# A nanobody against a DUF4180 protein, swap by swap

Our target was a DUF4180 domain-containing protein from Actinomycetes.

Target sequence: MPDVIEDRAGVPVLVCDPAGPQVTTVQNALDLIGTAFLGAEVVAVPTSRLDERFFSLDTRFAGEIMQKFVNYHLRLAVVGDITPHLAASPALRALVHESNSANHVWFLPDLDALDDRLRKTT

Starting nanobody, numbered sequentially along the chain: QVQLVESGGGMVQPGGSLRLSCAASGFTFYDAYTSWVRRAPGKGPEWVSTIYPGSDETNYADSVKGRFTISRDNAKNTLYLQMNSLKPEDTALYYCAALDFSEEAIHWGQGTQVTVSS

Every structure and outcome here was predicted, and none rested on a binding measurement.

## CDR3, CDR1 and the target helices

We began with the binder swaps L99->M/F101->I, both in CDR3. L99 had rested against target F37 and Y72, while F101 had covered target L30, I33, G34 and Y72. The result was a predicted loss. The variant could not be placed reliably, perhaps because this hydrophobic patch needed particular shapes as well as greasy side chains.

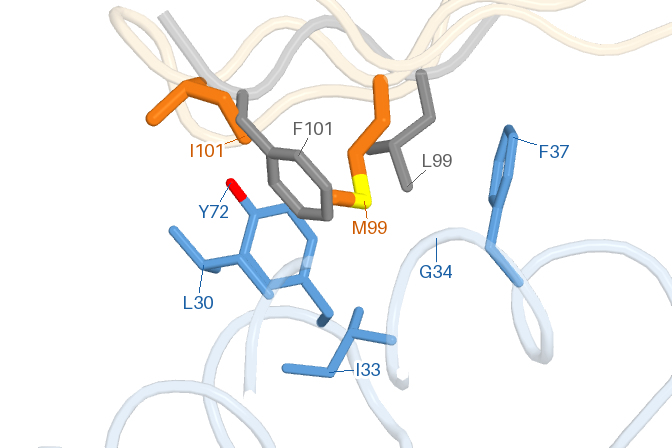
L99->M/F101->I is shown with old side chains in gray, new ones in orange, and target L30, I33, G34, F37 and Y72 in blue. Each close-up shows one of several predicted models, with close polar atoms joined by dashes; only those that persist from model to model count as bonds in the text.

Further along CDR3, I106->V trimmed a carbon from a side chain that touched target F37. The prediction was essentially unchanged, so we stayed with the starting design. Valine still reached F37, which suggested that the extra carbon mattered little.

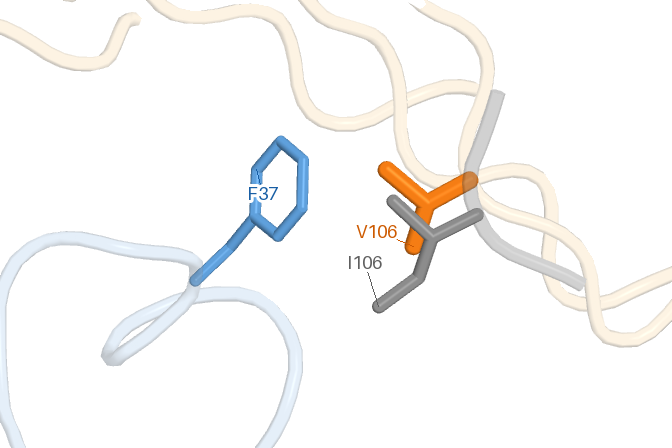
I106->V is shown beside target F37.

Next came Y33->D/F101->L. In CDR1, Y33 had hydrogen-bonded to target D31 and lain against target G34, and F101 had occupied the hydrophobic patch. This pair brought a predicted loss, with no dependable pose. Aspartate may have repelled D31, or leucine may have covered the patch poorly.

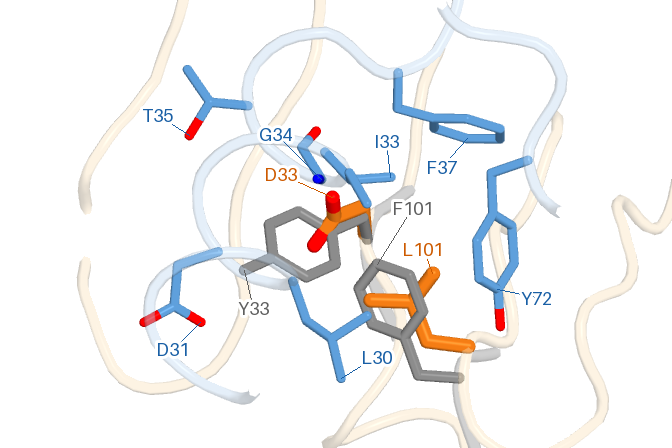
Y33->D/F101->L is overlaid on the earlier pose, near target L30, D31, I33, G34 and Y72.

## Around target T35 and F37

In Y52->N/A98->T, the CDR2 tyrosine had leaned on target T35 and hydrogen-bonded to its backbone, while the CDR3 alanine had only grazed target F37. We saw a large predicted gain, and both swaps were carried forward.

N52 made no lasting contact, and T98 still only grazed F37. Elsewhere in the binder, though, Y33 gained a hydrogen bond to the target D31 backbone and a contact with T35, and E57 hydrogen-bonded to T35. Removing the bulky ring may have let its neighbours settle, although neither swap was tested alone.

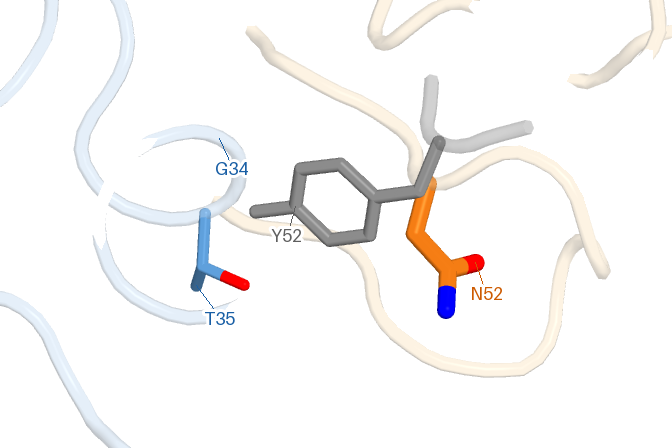
Y52->N is shown with target G34 and T35.

On that background came Y33->E/T98->I. Y33 now lay across target D31, G34 and T35, and T98 sat at the fringe of target F37. The predicted loss was large, and no reliable pose emerged. Once again an acid had replaced the ring next to D31, making repulsion plausible, though isoleucine could have contributed.

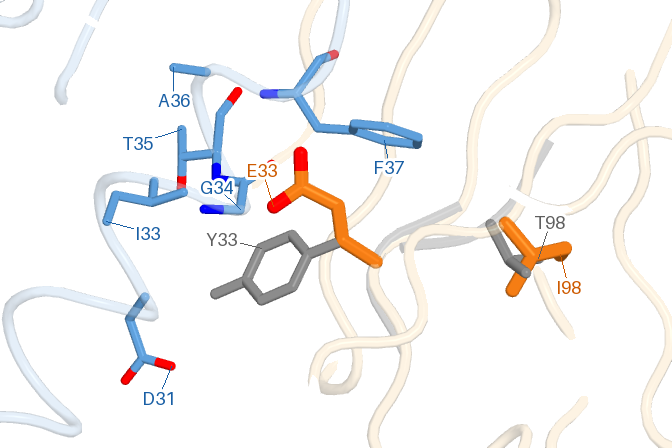
Y33->E/T98->I is overlaid on the earlier pose, near target D31, G34, T35 and F37.

T98->Y/L99->F put two aromatic rings side by side in CDR3, where threonine had skimmed target F37 and leucine had pressed on target F37 and Y72. A large predicted loss followed. With no trustworthy pose to inspect, we could only suspect crowding.

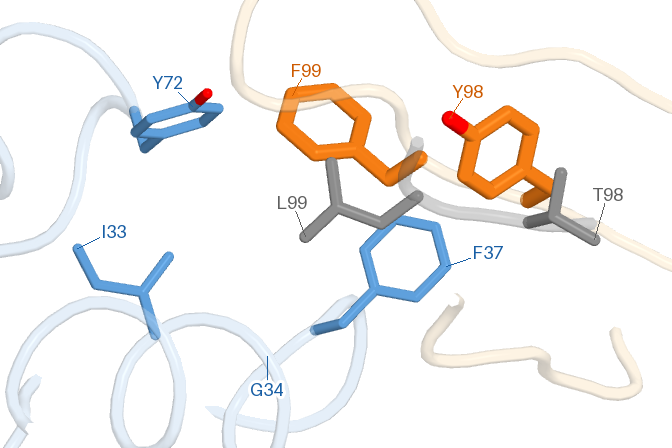
T98->Y/L99->F is overlaid on the earlier pose, near target I33, G34, F37 and Y72.

Back in CDR2, E57->T replaced a glutamate that hydrogen-bonded to target T35 and sat near the like charge of target D3. This was a predicted gain, and it became the best design so far. T57 hardly reached T35, but binder Y33 added a hydrogen bond to the target D31 side chain, and binder N59 made one to the target I5 backbone. Relief from repulsion probably outweighed the bond given up.

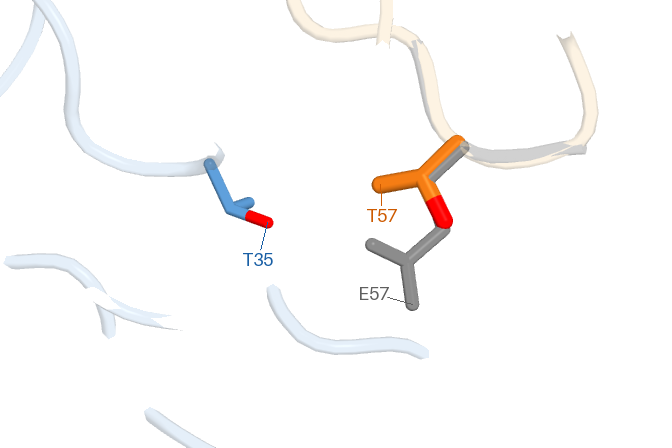
E57->T is shown beside target T35.

What about T57->L/L99->F? T57 had only brushed target T35, whereas L99 sat against target F37 and Y72. The answer was a large predicted loss, without a convincing pose. Phenylalanine at 99 had now appeared in two losing pairs, hinting at limited room, but a cost from L57 remained possible.

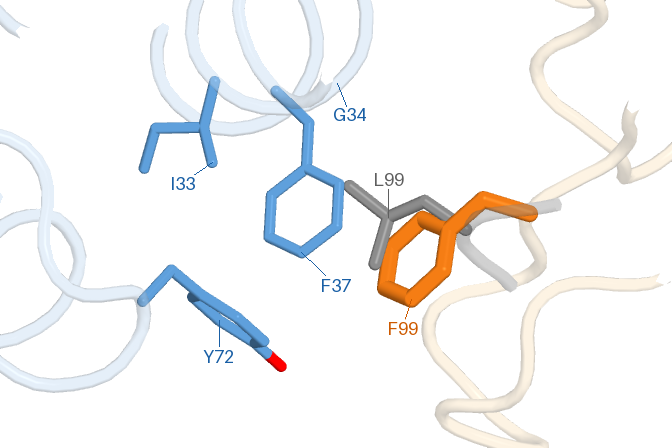
L99->F is shown with target I33, G34, F37 and Y72.

## Target D31 and the hydrophobic patch

Y33->W/L99->V enlarged one side chain and shortened another. Y33 had hydrogen-bonded to both the backbone and side chain of target D31, and L99 had bridged target F37 and Y72. The trial ended in a predicted loss.

V99 kept both partners, and W33 still touched target D31 and G34. However, the hydrogen bonds to D31 and the contact with target T35 disappeared, as did the bond from binder N59 to target I5. Packing alone apparently could not replace those polar contacts.

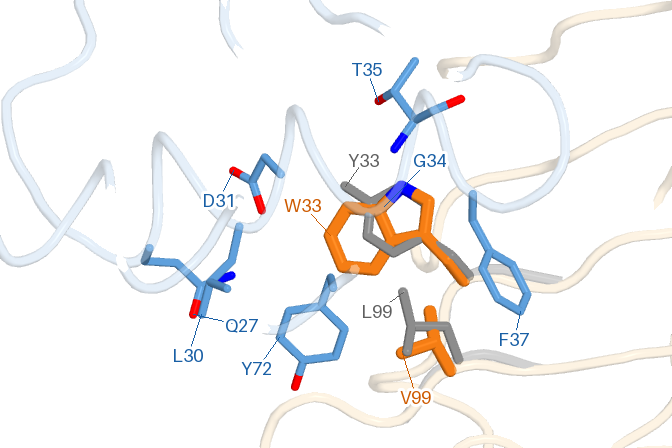
Y33->W/L99->V is shown with target D31, G34, T35, F37 and Y72.

We then came to F101->L/I106->R in CDR3. F101 had spanned target L30, I33, G34 and Y72, and I106 had touched target F37. Here the predicted loss was large, and the binder's placement became uncertain. Losing the ring, bringing a charge up to a nonpolar surface, or both could have been responsible.

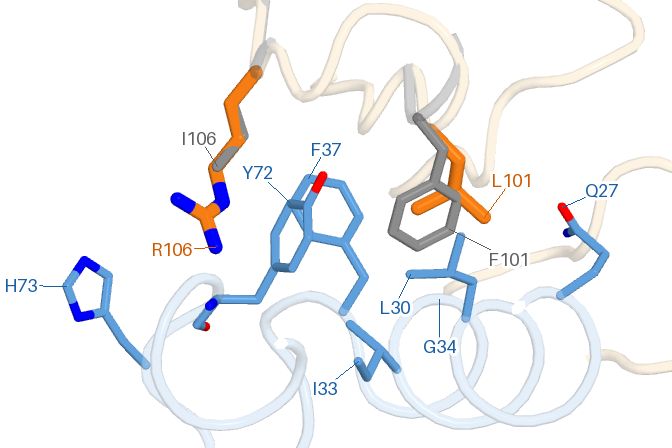
F101->L/I106->R is overlaid on the earlier pose, near target L30, I33, F37 and Y72.

Y33->T/F101->L exchanged two rings for smaller side chains, one at target D31 and the other over target L30, I33 and Y72. It produced a large predicted loss and no credible pose. Both rings had also touched target G34, and since glycine leaves the helix backbone exposed, broad, flat side chains may have suited that spot.

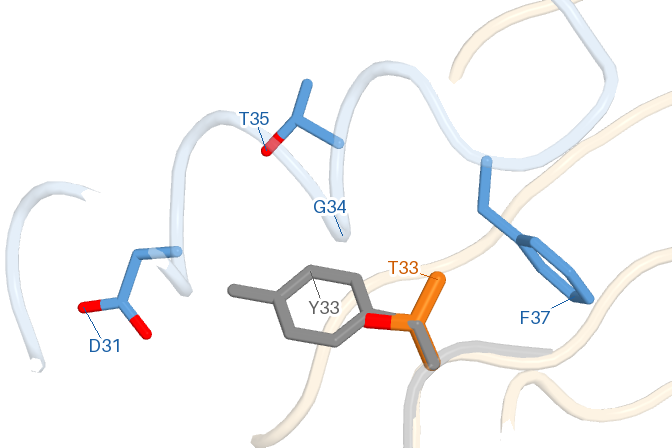
Y33->T is overlaid on the earlier pose, near target D31, G34, T35 and F37.

## From the target helix to the strand at I5

In T50->Q/T98->V, the CDR2 threonine had hydrogen-bonded to the backbone of target F37, which the CDR3 threonine scarcely touched. The pair gave a predicted gain, and both swaps joined the best design so far.

Q50 now lay against target T35, and binder N52 both touched and hydrogen-bonded to that residue. V98 remained marginal, while binder Y33 gave up T35 and its bond to the target D31 backbone. A better fit of CDR2 around T35 was one likely reason, though valine might also have helped shape CDR3.

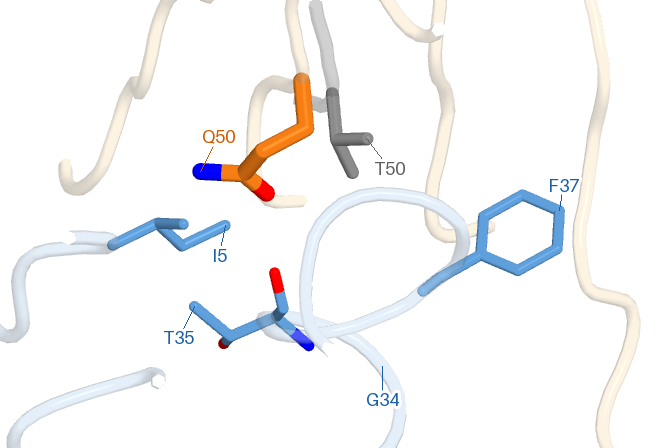
T50->Q is shown with target I5, G34, T35 and F37.

Y33->I/L99->V introduced two side chains that branch near the backbone. Y33 still hydrogen-bonded to target D31 and covered target G34, and L99 still met target F37 and Y72. We got a large predicted loss, with no settled pose. V99 had kept its contacts when paired with W33, so suspicion fell more on isoleucine, although the backgrounds differed.

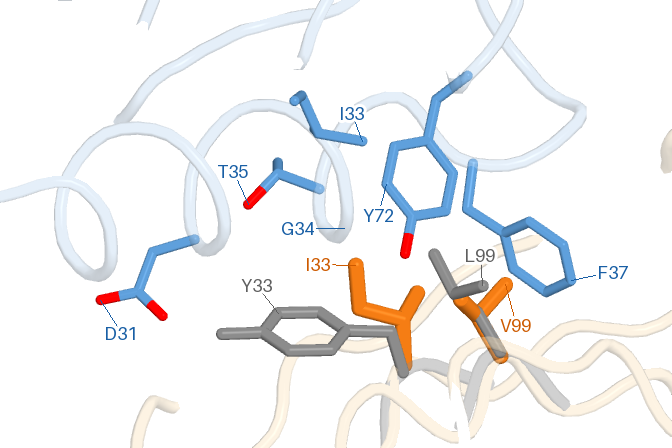
Y33->I/L99->V is overlaid on the earlier pose, near target D31, G34, F37 and Y72.

F29->L/N52->S changed a CDR1 residue with no stable target contact, along with the CDR2 asparagine that held target T35. The outcome was a large predicted loss. Neither new residue made a lasting contact. Binder Y33 regained T35 and the target D31 backbone, and binder Q50 bonded to the target G34 backbone, but N59 let go of target I5 and F101 of target I33. Serine may have been too short for T35, or F29 may have supported its loop from within.

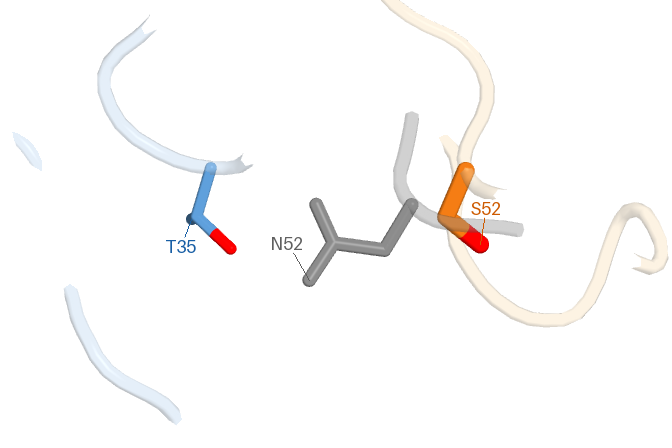
N52->S is shown beside target T35.

S35->I enlarged a CDR1 residue that had made only glancing contact with target F37 and L38. On its own, this swap caused a large predicted loss. No reliable pose was found, and the likeliest reading was that isoleucine lacked room, however hydrophobic its neighbours.

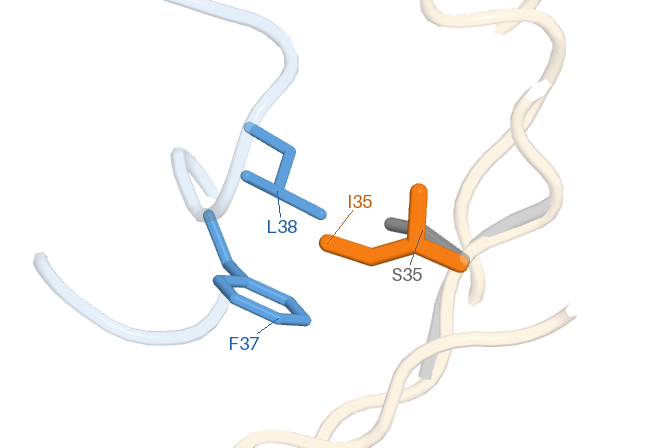
S35->I is overlaid on the earlier pose, near target F37 and L38.

N59->T altered the CDR2 residue that lay along target V4 and I5 and hydrogen-bonded to the I5 backbone. The prediction showed a large loss. Threonine kept its contact with I5 but lost both V4 and the hydrogen bond, suggesting that the strand needed the reach and geometry of asparagine's amide.

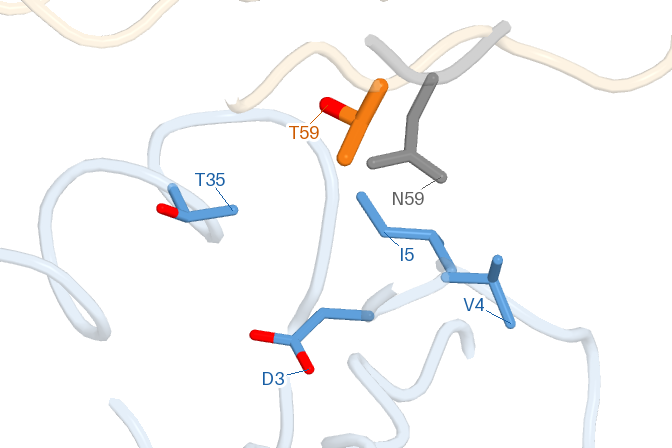
N59->T is shown with target D3, V4, I5 and T35.

## The whole interface

The best design overall carried T50->Q/Y52->N/E57->T/A98->V. It represented a large predicted gain over the start, with a confidently modelled interface.

Final sequence: QVQLVESGGGMVQPGGSLRLSCAASGFTFYDAYTSWVRRAPGKGPEWVSQINPGSDTTNYADSVKGRFTISRDNAKNTLYLQMNSLKPEDTALYYCAVLDFSEEAIHWGQGTQVTVSS

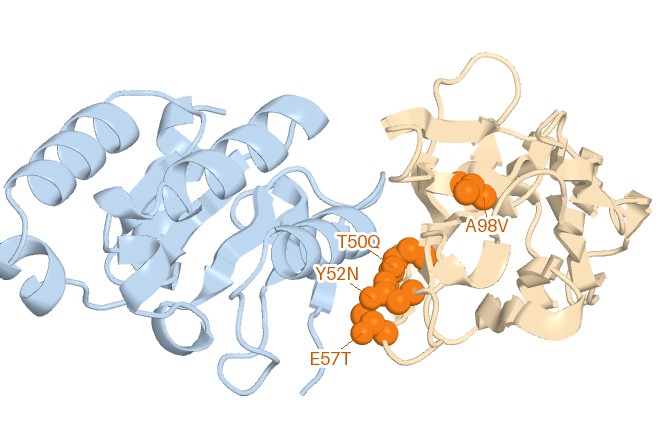
The final complex is shown with the target in pale blue, the binder in pale orange, and side chains that differ from the start as orange spheres.

So what did this target want from a binder? The predictions favored a hydrophobic centre, with an aromatic F101 over target L30, I33, G34 and Y72, and a medium-sized L99 against target F37 and Y72. Binder A97 and I106 also met F37, and valine served about equally at 106. In the framework, W47 covered target I5, L38 and G39, and W108 touched L38, though neither was varied.

Around that centre, they favored well-placed polar groups: tyrosine at 33 for target D31, the amides Q50 and N52 at target T35, asparagine at 59 for the target I5 backbone, and a neutral threonine at 57 in place of an acid near target D3.

The clearest things to avoid, in these predictions, were isoleucine's bulk at binder position 35 and the loss of the amide at 59. Every replacement of binder Y33, L99 or F101 also came with a predicted loss, but always in a paired swap, so their separate contributions remained unresolved.